Student: The target is a bacterial Rrf2 family transcriptional regulator.

Target sequence: MLLTRASEYALLSLDVIRNSNVPMGAEQLATDLCIPKSFLAKILQSLAKKGILESRKGAHGGFILAKTIENISVREVIVAAEGKAPAVFDCTSYVATCPNGAIGT

Starting binder: PIDYERLIKEAVRADDDKLTLKIGKEAVKEISLDEAKRIVKALEGEPLSSATMELLLIFIKKFN

The predicted pose of the binder on its target:
């Protein structure tokens, strides 16, 4: 598999959102993309938390880009979609707290 | 053998949508999943420009 389902769905959603002139709701996106709504809602909320999307409230609410698509990196989307910590979870940054079997201590 | 990673990186950095689509469509006929993963890894630092998005969508359609 090239990308996780979370990363795939994040990118597919961003493609629809970047081409939309109105906020896009999770239900409409899930229907258009044939994605489980609850899973997609979690992805969209993560993208909003990371400043990639902005959530708009109300009857005409949904998600829009929080910044121009050119100011969003591929890595930023993958990290947000997968729920991975930023680079600060590198074990060299967290030596004392790194969980660990793979490191050996 | 064609160095698709280099050609794609150059086209994406130029934000050349037509060239990126052309190269991406040719690449997916010839590259393995492992080569596709290397190309996506190489693009992780790039902005999600129109060209980069088009390439990723082509690769997702073929390999995911």

All structures and binding outcomes here are computed predictions, not measurements.

In the binder, L43 grazes target V74, E54 forms a salt bridge with target R18, and F59 rests on target L2. What is the expected outcome of L43M+E54F+F59W?

Tutor: Probably diminished binding. M43 and W59 keep similar contacts, but F54 lies against target D15 and the salt bridge is gone. Binder N64 also loses its hydrogen bond to target E8. Trading a charge pair for a ring beside an acid may be the cost.

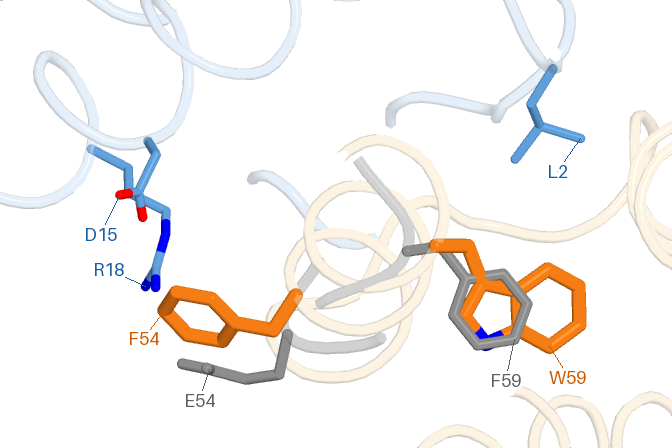
E54F and F59W near target L2, D15 and R18, with old side chains gray, new ones orange and target residues blue. The close-ups each come from a single predicted structure, whose polar contacts are dashed; the discussion ignores those that don't recur across predictions.

Student: Binder loop residue L48 touches target L11, I69 and I72; L57 meets target D15; and I60 meets target L3, E8 and L11. After L48Y+L57F+I60V, does the binder bind more or less avidly?

Tutor: Far less avidly, the prediction suggests. Y48 adds hydrogen bonds to the target backbone at L11 and D15, F57 shifts to target E8, L11 and L12, and V60 keeps only target L3. Binder M53 and L56 lose contacts, so the larger rings may disturb neighboring packing.

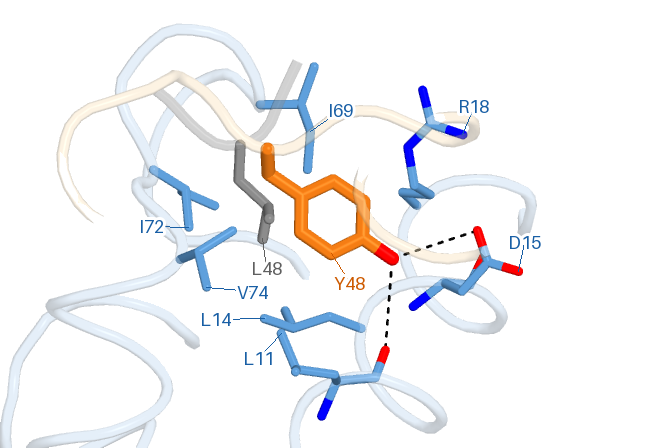
L48Y among target L11, D15, I69 and I72.

Student: Binder L33 covers target M1 and L2, E44 holds target R75 by a salt bridge and a backbone hydrogen bond, and P47 touches target E70. What happens to binding with L33I+E44D+P47Q?

Tutor: It is predicted to go down. Q47 still touches target E70, but I33 loses target L2, and D44 keeps the backbone bond without the salt bridge. Aspartate's shorter reach and the reduced packing could both contribute.

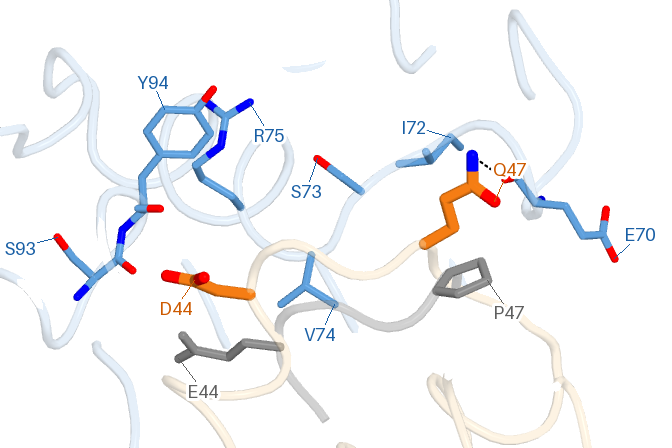
E44D and P47Q near target E70, V74 and R75.

Student: Binder K41 has no lasting target contact, while E46 and L48 bond backbone to backbone with target V74 and I72, respectively. What should we expect from K41E+E46M+L48F?

Tutor: Greatly diminished binding is predicted. E41 stays off the target, and F48 spreads onto target S73 and V74, but binder positions 44 and 46 lose their backbone bonds. The bulky ring may push this stretch out of alignment, though it is not tested alone.

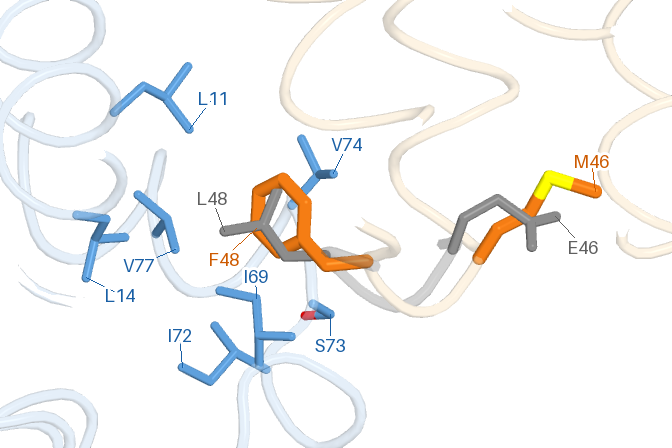
L48F and E46M near target L11, I72, S73 and V74.

Student: M53, in the binder's fourth helix, lies against target L14, D15 and R18. Is binding more or less avid after M53L?

Tutor: More avid, by prediction, so this replaces the starting design as the template. L53 touches target L11, D15 and R18. Binder S50 gains a hydrogen bond to target R18, and binder L57 reaches target L11. Compact, less flexible leucine plausibly seats the helices together better.

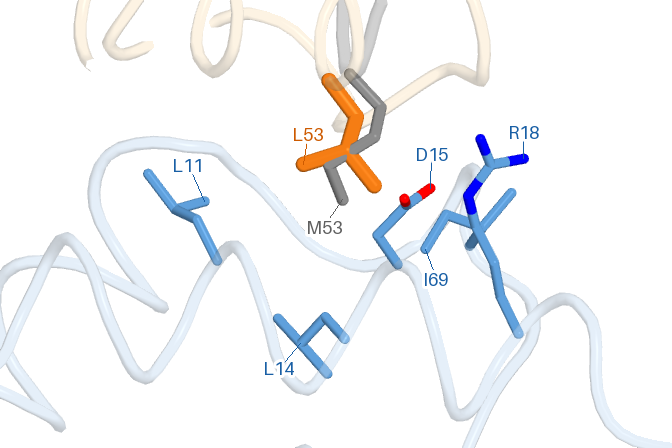
M53L beside target L11, L14, D15 and R18.

Student: Binder A36 brushes target L2, E44 pairs with target R75, and L53 meets target L11, D15 and R18. What happens in the A36E+E44R+L53M variant?

Tutor: Predicted binding falls sharply. E36 makes no stable contact, R44 puts a positive charge beside target R75, and M53 touches target L11, D15 and I69. Charge repulsion and the loss of the favorable leucine probably add up.

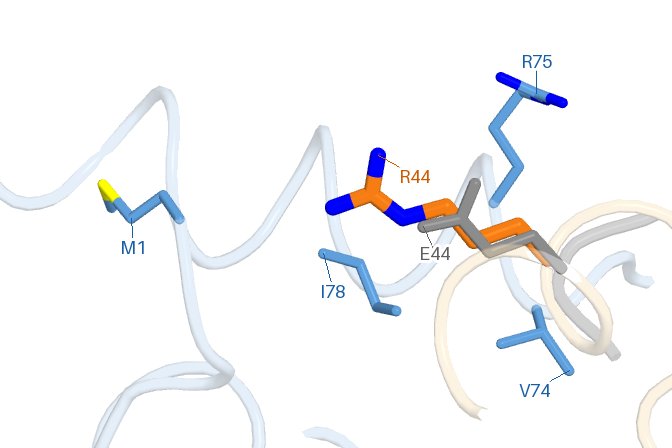
E44R near target V74, R75 and I78.

Student: Binder E46 holds target V74 through its backbone. What is the expected outcome of E46A?

Tutor: Probably unchanged binding, and the template stays. Alanine keeps that bond, which needs no particular side chain. Binder E44 loses its salt bridge here, suggesting that the bridge alone is not decisive.

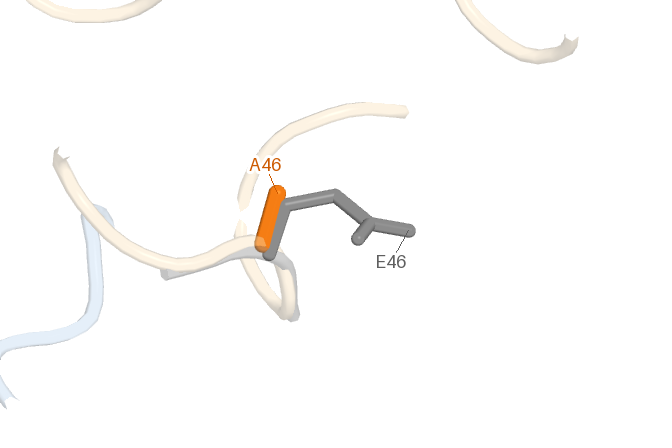
E46A with the old binder laid onto the new pose, and no target residue near enough to draw.

Student: In the template, binder F59 only skims target L2. Does F59W bind more or less avidly?

Tutor: Apparently neither; modeled binding looks unchanged, and the replacement is not kept. Tryptophan also just skims target L2, so its larger ring seems to find little extra surface to cover.

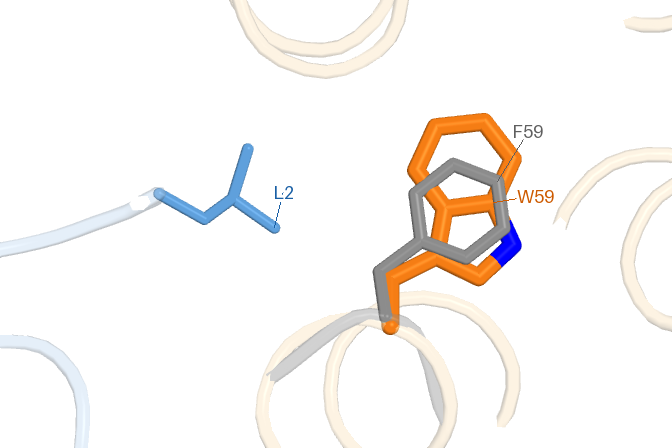
F59W beside target L2.

Student: Binder P1, at the chain's start, and G24, in the second helix, lack lasting target contacts, while F59 brushes target L2. What happens with P1S+G24A+F59W?

Tutor: Binding is predicted to go up, and this becomes the template. S1 and A24 stay off the target, W59 remains marginal, and binder E44 gains contact with target I78. These contacts hardly explain the gain. Alanine may steady the helix better than glycine, but this round cannot assign credit.

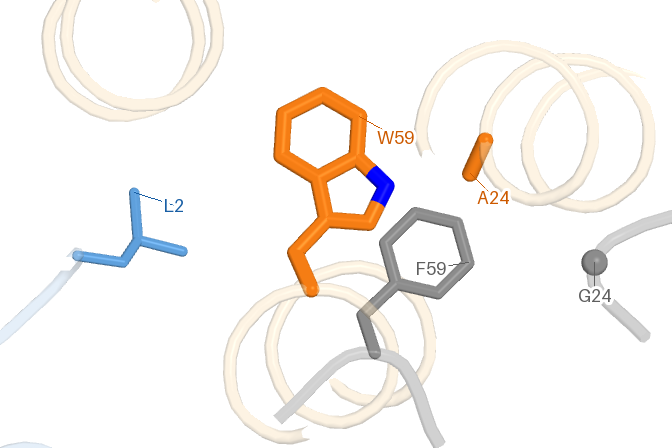
F59W and G24A, with target L2.

Student: L33, in the binder's third helix, covers target M1 and L2. What is expected of L33T?

Tutor: Probably unchanged binding, so the template keeps leucine. Threonine touches both only lightly, while binder K37 picks up target L2 and perhaps compensates.

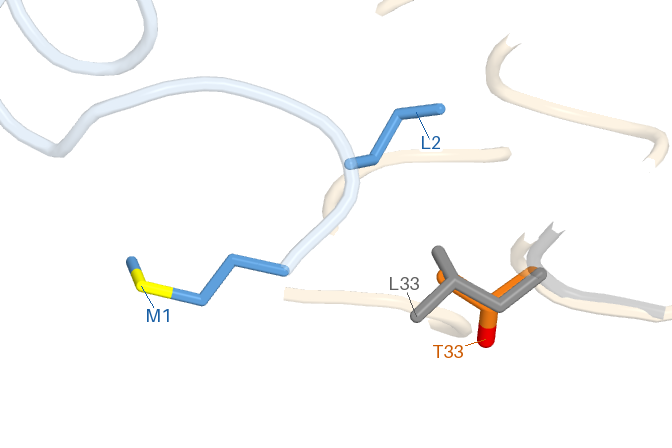
L33T beside target M1 and L2.

Student: Binder N64 hydrogen-bonds to target E8 and the backbone of target L2 and L3. Binder L33 covers target M1 and L2, and E46 bonds to target V74. Is L33P+E46R+N64R more or less avid?

Tutor: Much less avid, in the prediction. R46 keeps its bond, but P33 loses contact. R64 gives up the backbone bonds and forms a salt bridge with target E8, close to the like charge of target R5. Those lost bonds, repulsion and proline's strain on a helix are all plausible causes.

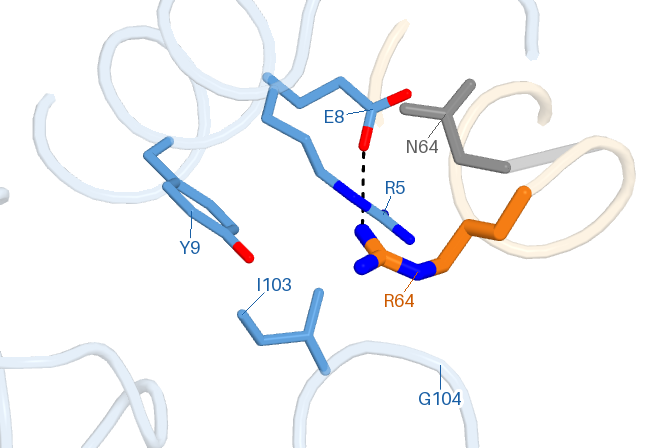
N64R near target R5, E8 and Y9, with the old binder laid onto the new pose.

Student: What happens with E46R alone, at the binder's backbone link to target V74?

Tutor: Predicted binding stays put, as does the template. The link persists, and binder L48 adds contact with target V74. That points to L33P, N64R or both for the previous round's loss.

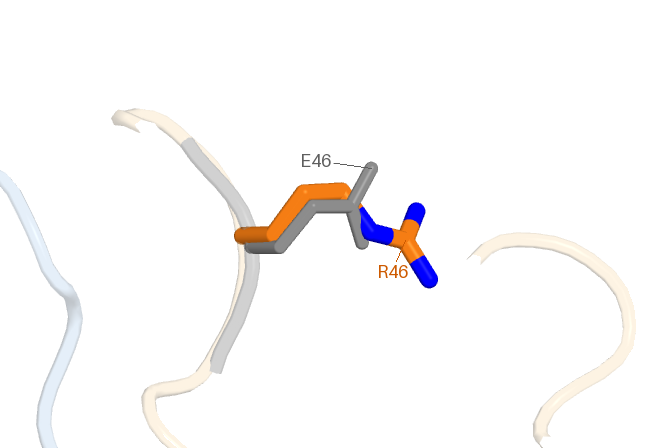
E46R, with no target residue close enough to draw.

Student: Binder T20 has no stable target contact, L33 touches target M1 and L2, and L53 meets target L11, D15 and R18. What is the expected outcome of T20I+L33I+L53M?

Tutor: Probably much diminished binding. I20 stays off the target, I33 loses target L2, and M53 leaves target D15 while adding L14 and I69. This fits a preference for leucine at 53, although the other replacements may share the cost.

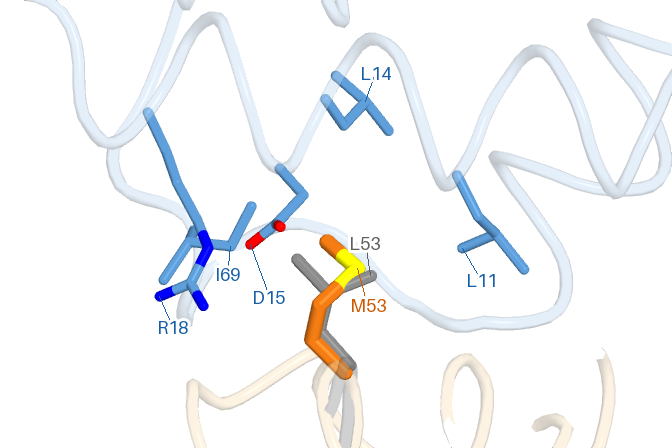
L53M among target L11, L14, D15, R18 and I69.

Student: Binder E46 still offers target V74 just its backbone. Does E46W bind more or less avidly?

Tutor: Neither, it seems from the prediction, so the template stands. The backbone bond survives even with tryptophan, presumably because the side chain lies clear of the target. Binder E54 forms a salt bridge with target R18 without evident benefit.

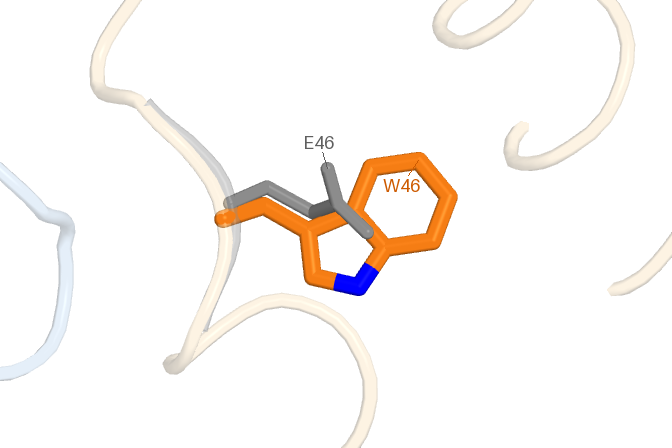
E46W, with no target residue within drawing range.

Student: E26, in the binder's second helix, makes no lasting target contact. What happens with E26K?

Tutor: Binding is expected to stay put, and the template is retained. Lysine makes no contact either, so the reversed charge is probably too remote to matter.

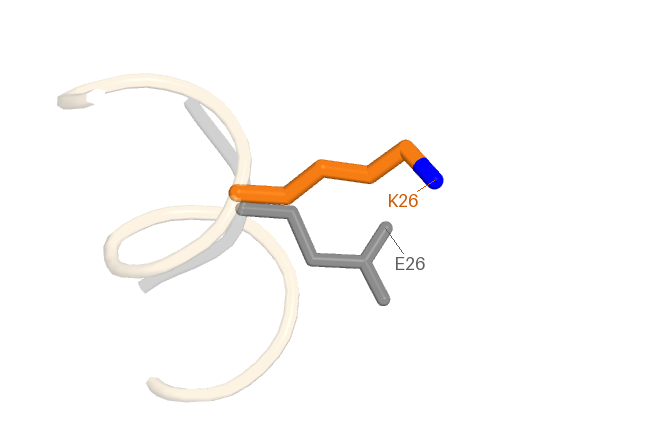
E26K, with no target residue near enough to show.

Student: I60, in the binder's fourth helix, sits against target L3 and E8. What is the expected outcome of I60F?

Tutor: Probably diminished binding. The ring additionally reaches target L2 and L11, but binder L56 loses target V74 and binder L57 loses target L11. The extra bulk seems to win contacts at its neighbors' expense.

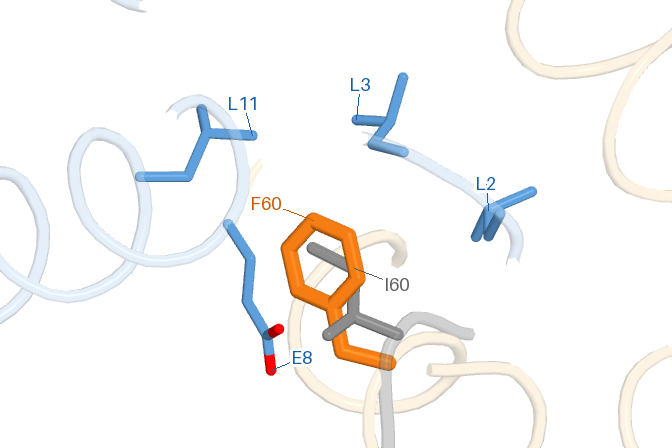
I60F among target L2, L3, E8 and L11.

Student: Binder V40 touches target L2, E46 bonds to target V74, and N64 bonds to target L2, L3 and E8. Is binding more or less avid after V40F+E46R+N64Q?

Tutor: Far less avid, as modeled. F40 shifts to target L3, V74 and I78, R46 keeps its bond, and Q64 holds only target E8. Since E46R alone looks neutral, the likely causes are crowding by the ring, an amide too long to meet the target backbone, or both.

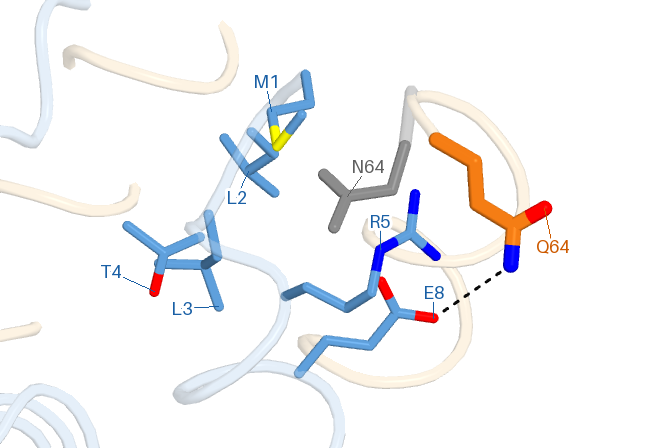
N64Q near target L2, L3 and E8.

Student: Binder S50 hydrogen-bonds to target R18. What happens in the S50L variant?

Tutor: Predicted binding holds level, and the template keeps serine. L50 leans on target R18 instead of bonding to it, while binder L53 loses that contact. The gains and losses may cancel.

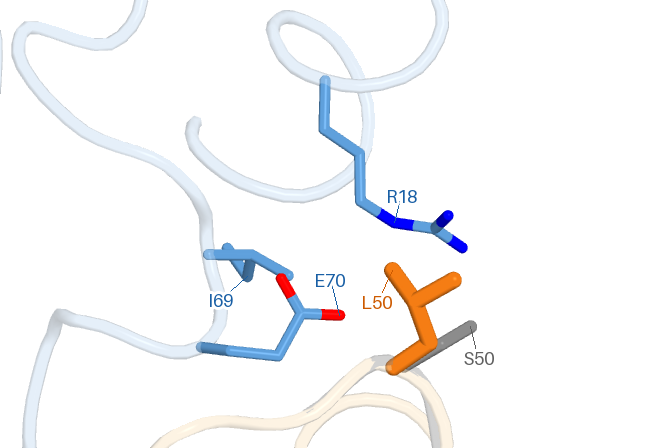
S50L near target R18, I69 and E70.

Student: Which design comes out best, and what does this target want from a binder?

Tutor: The best carries P1S+G24A+M53L+F59W. It is predicted to bind better than the start, with a confidently modeled interface.

Final binder: SIDYERLIKEAVRADDDKLTLKIAKEAVKEISLDEAKRIVKALEGEPLSSATLELLLIWIKKFN

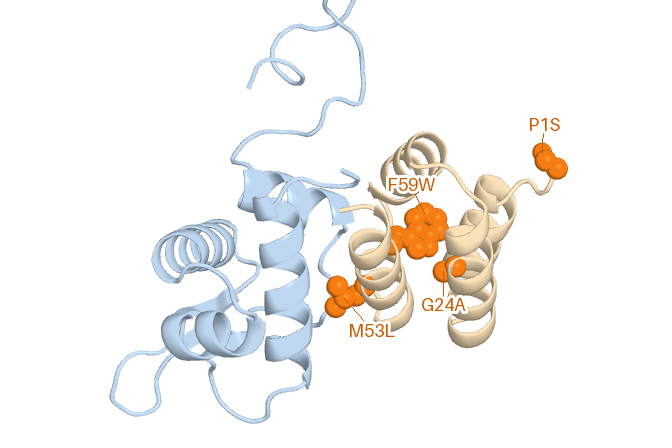
The final complex, with the target pale blue, the binder pale orange and side chains that differ from the start as orange spheres.

Tutor: The predictions favor medium-sized aliphatic side chains at the center of the interface. Binder L48, L53, L56 and L57 gather around target L11, with binder I60 against target L3 and E8. Leucine over methionine at 53 is the one gain traced to a single replacement.

On one side, binder positions 44, 46 and 48 pair with the backbone of target R75, V74 and I72. Glutamate suits 44, while 46 accepts small, charged or aromatic side chains. On the other side, binder L33, V40 and F63 cover target L2, and asparagine at 64 appears to have the length needed to bond to the backbone of target L2 and L3. Binder positions 26, 33, 50 and 59 each tolerate the single replacement tried.

The predictions disfavor phenylalanine at binder position 60. From combined replacements, and so less certainly, they also argue against aromatic rings at 40, 48, 54 and 57, proline at 33, longer side chains at 64, and positive charges beside target R75 or R5. They favor a close fit that preserves backbone hydrogen bonds over added bulk.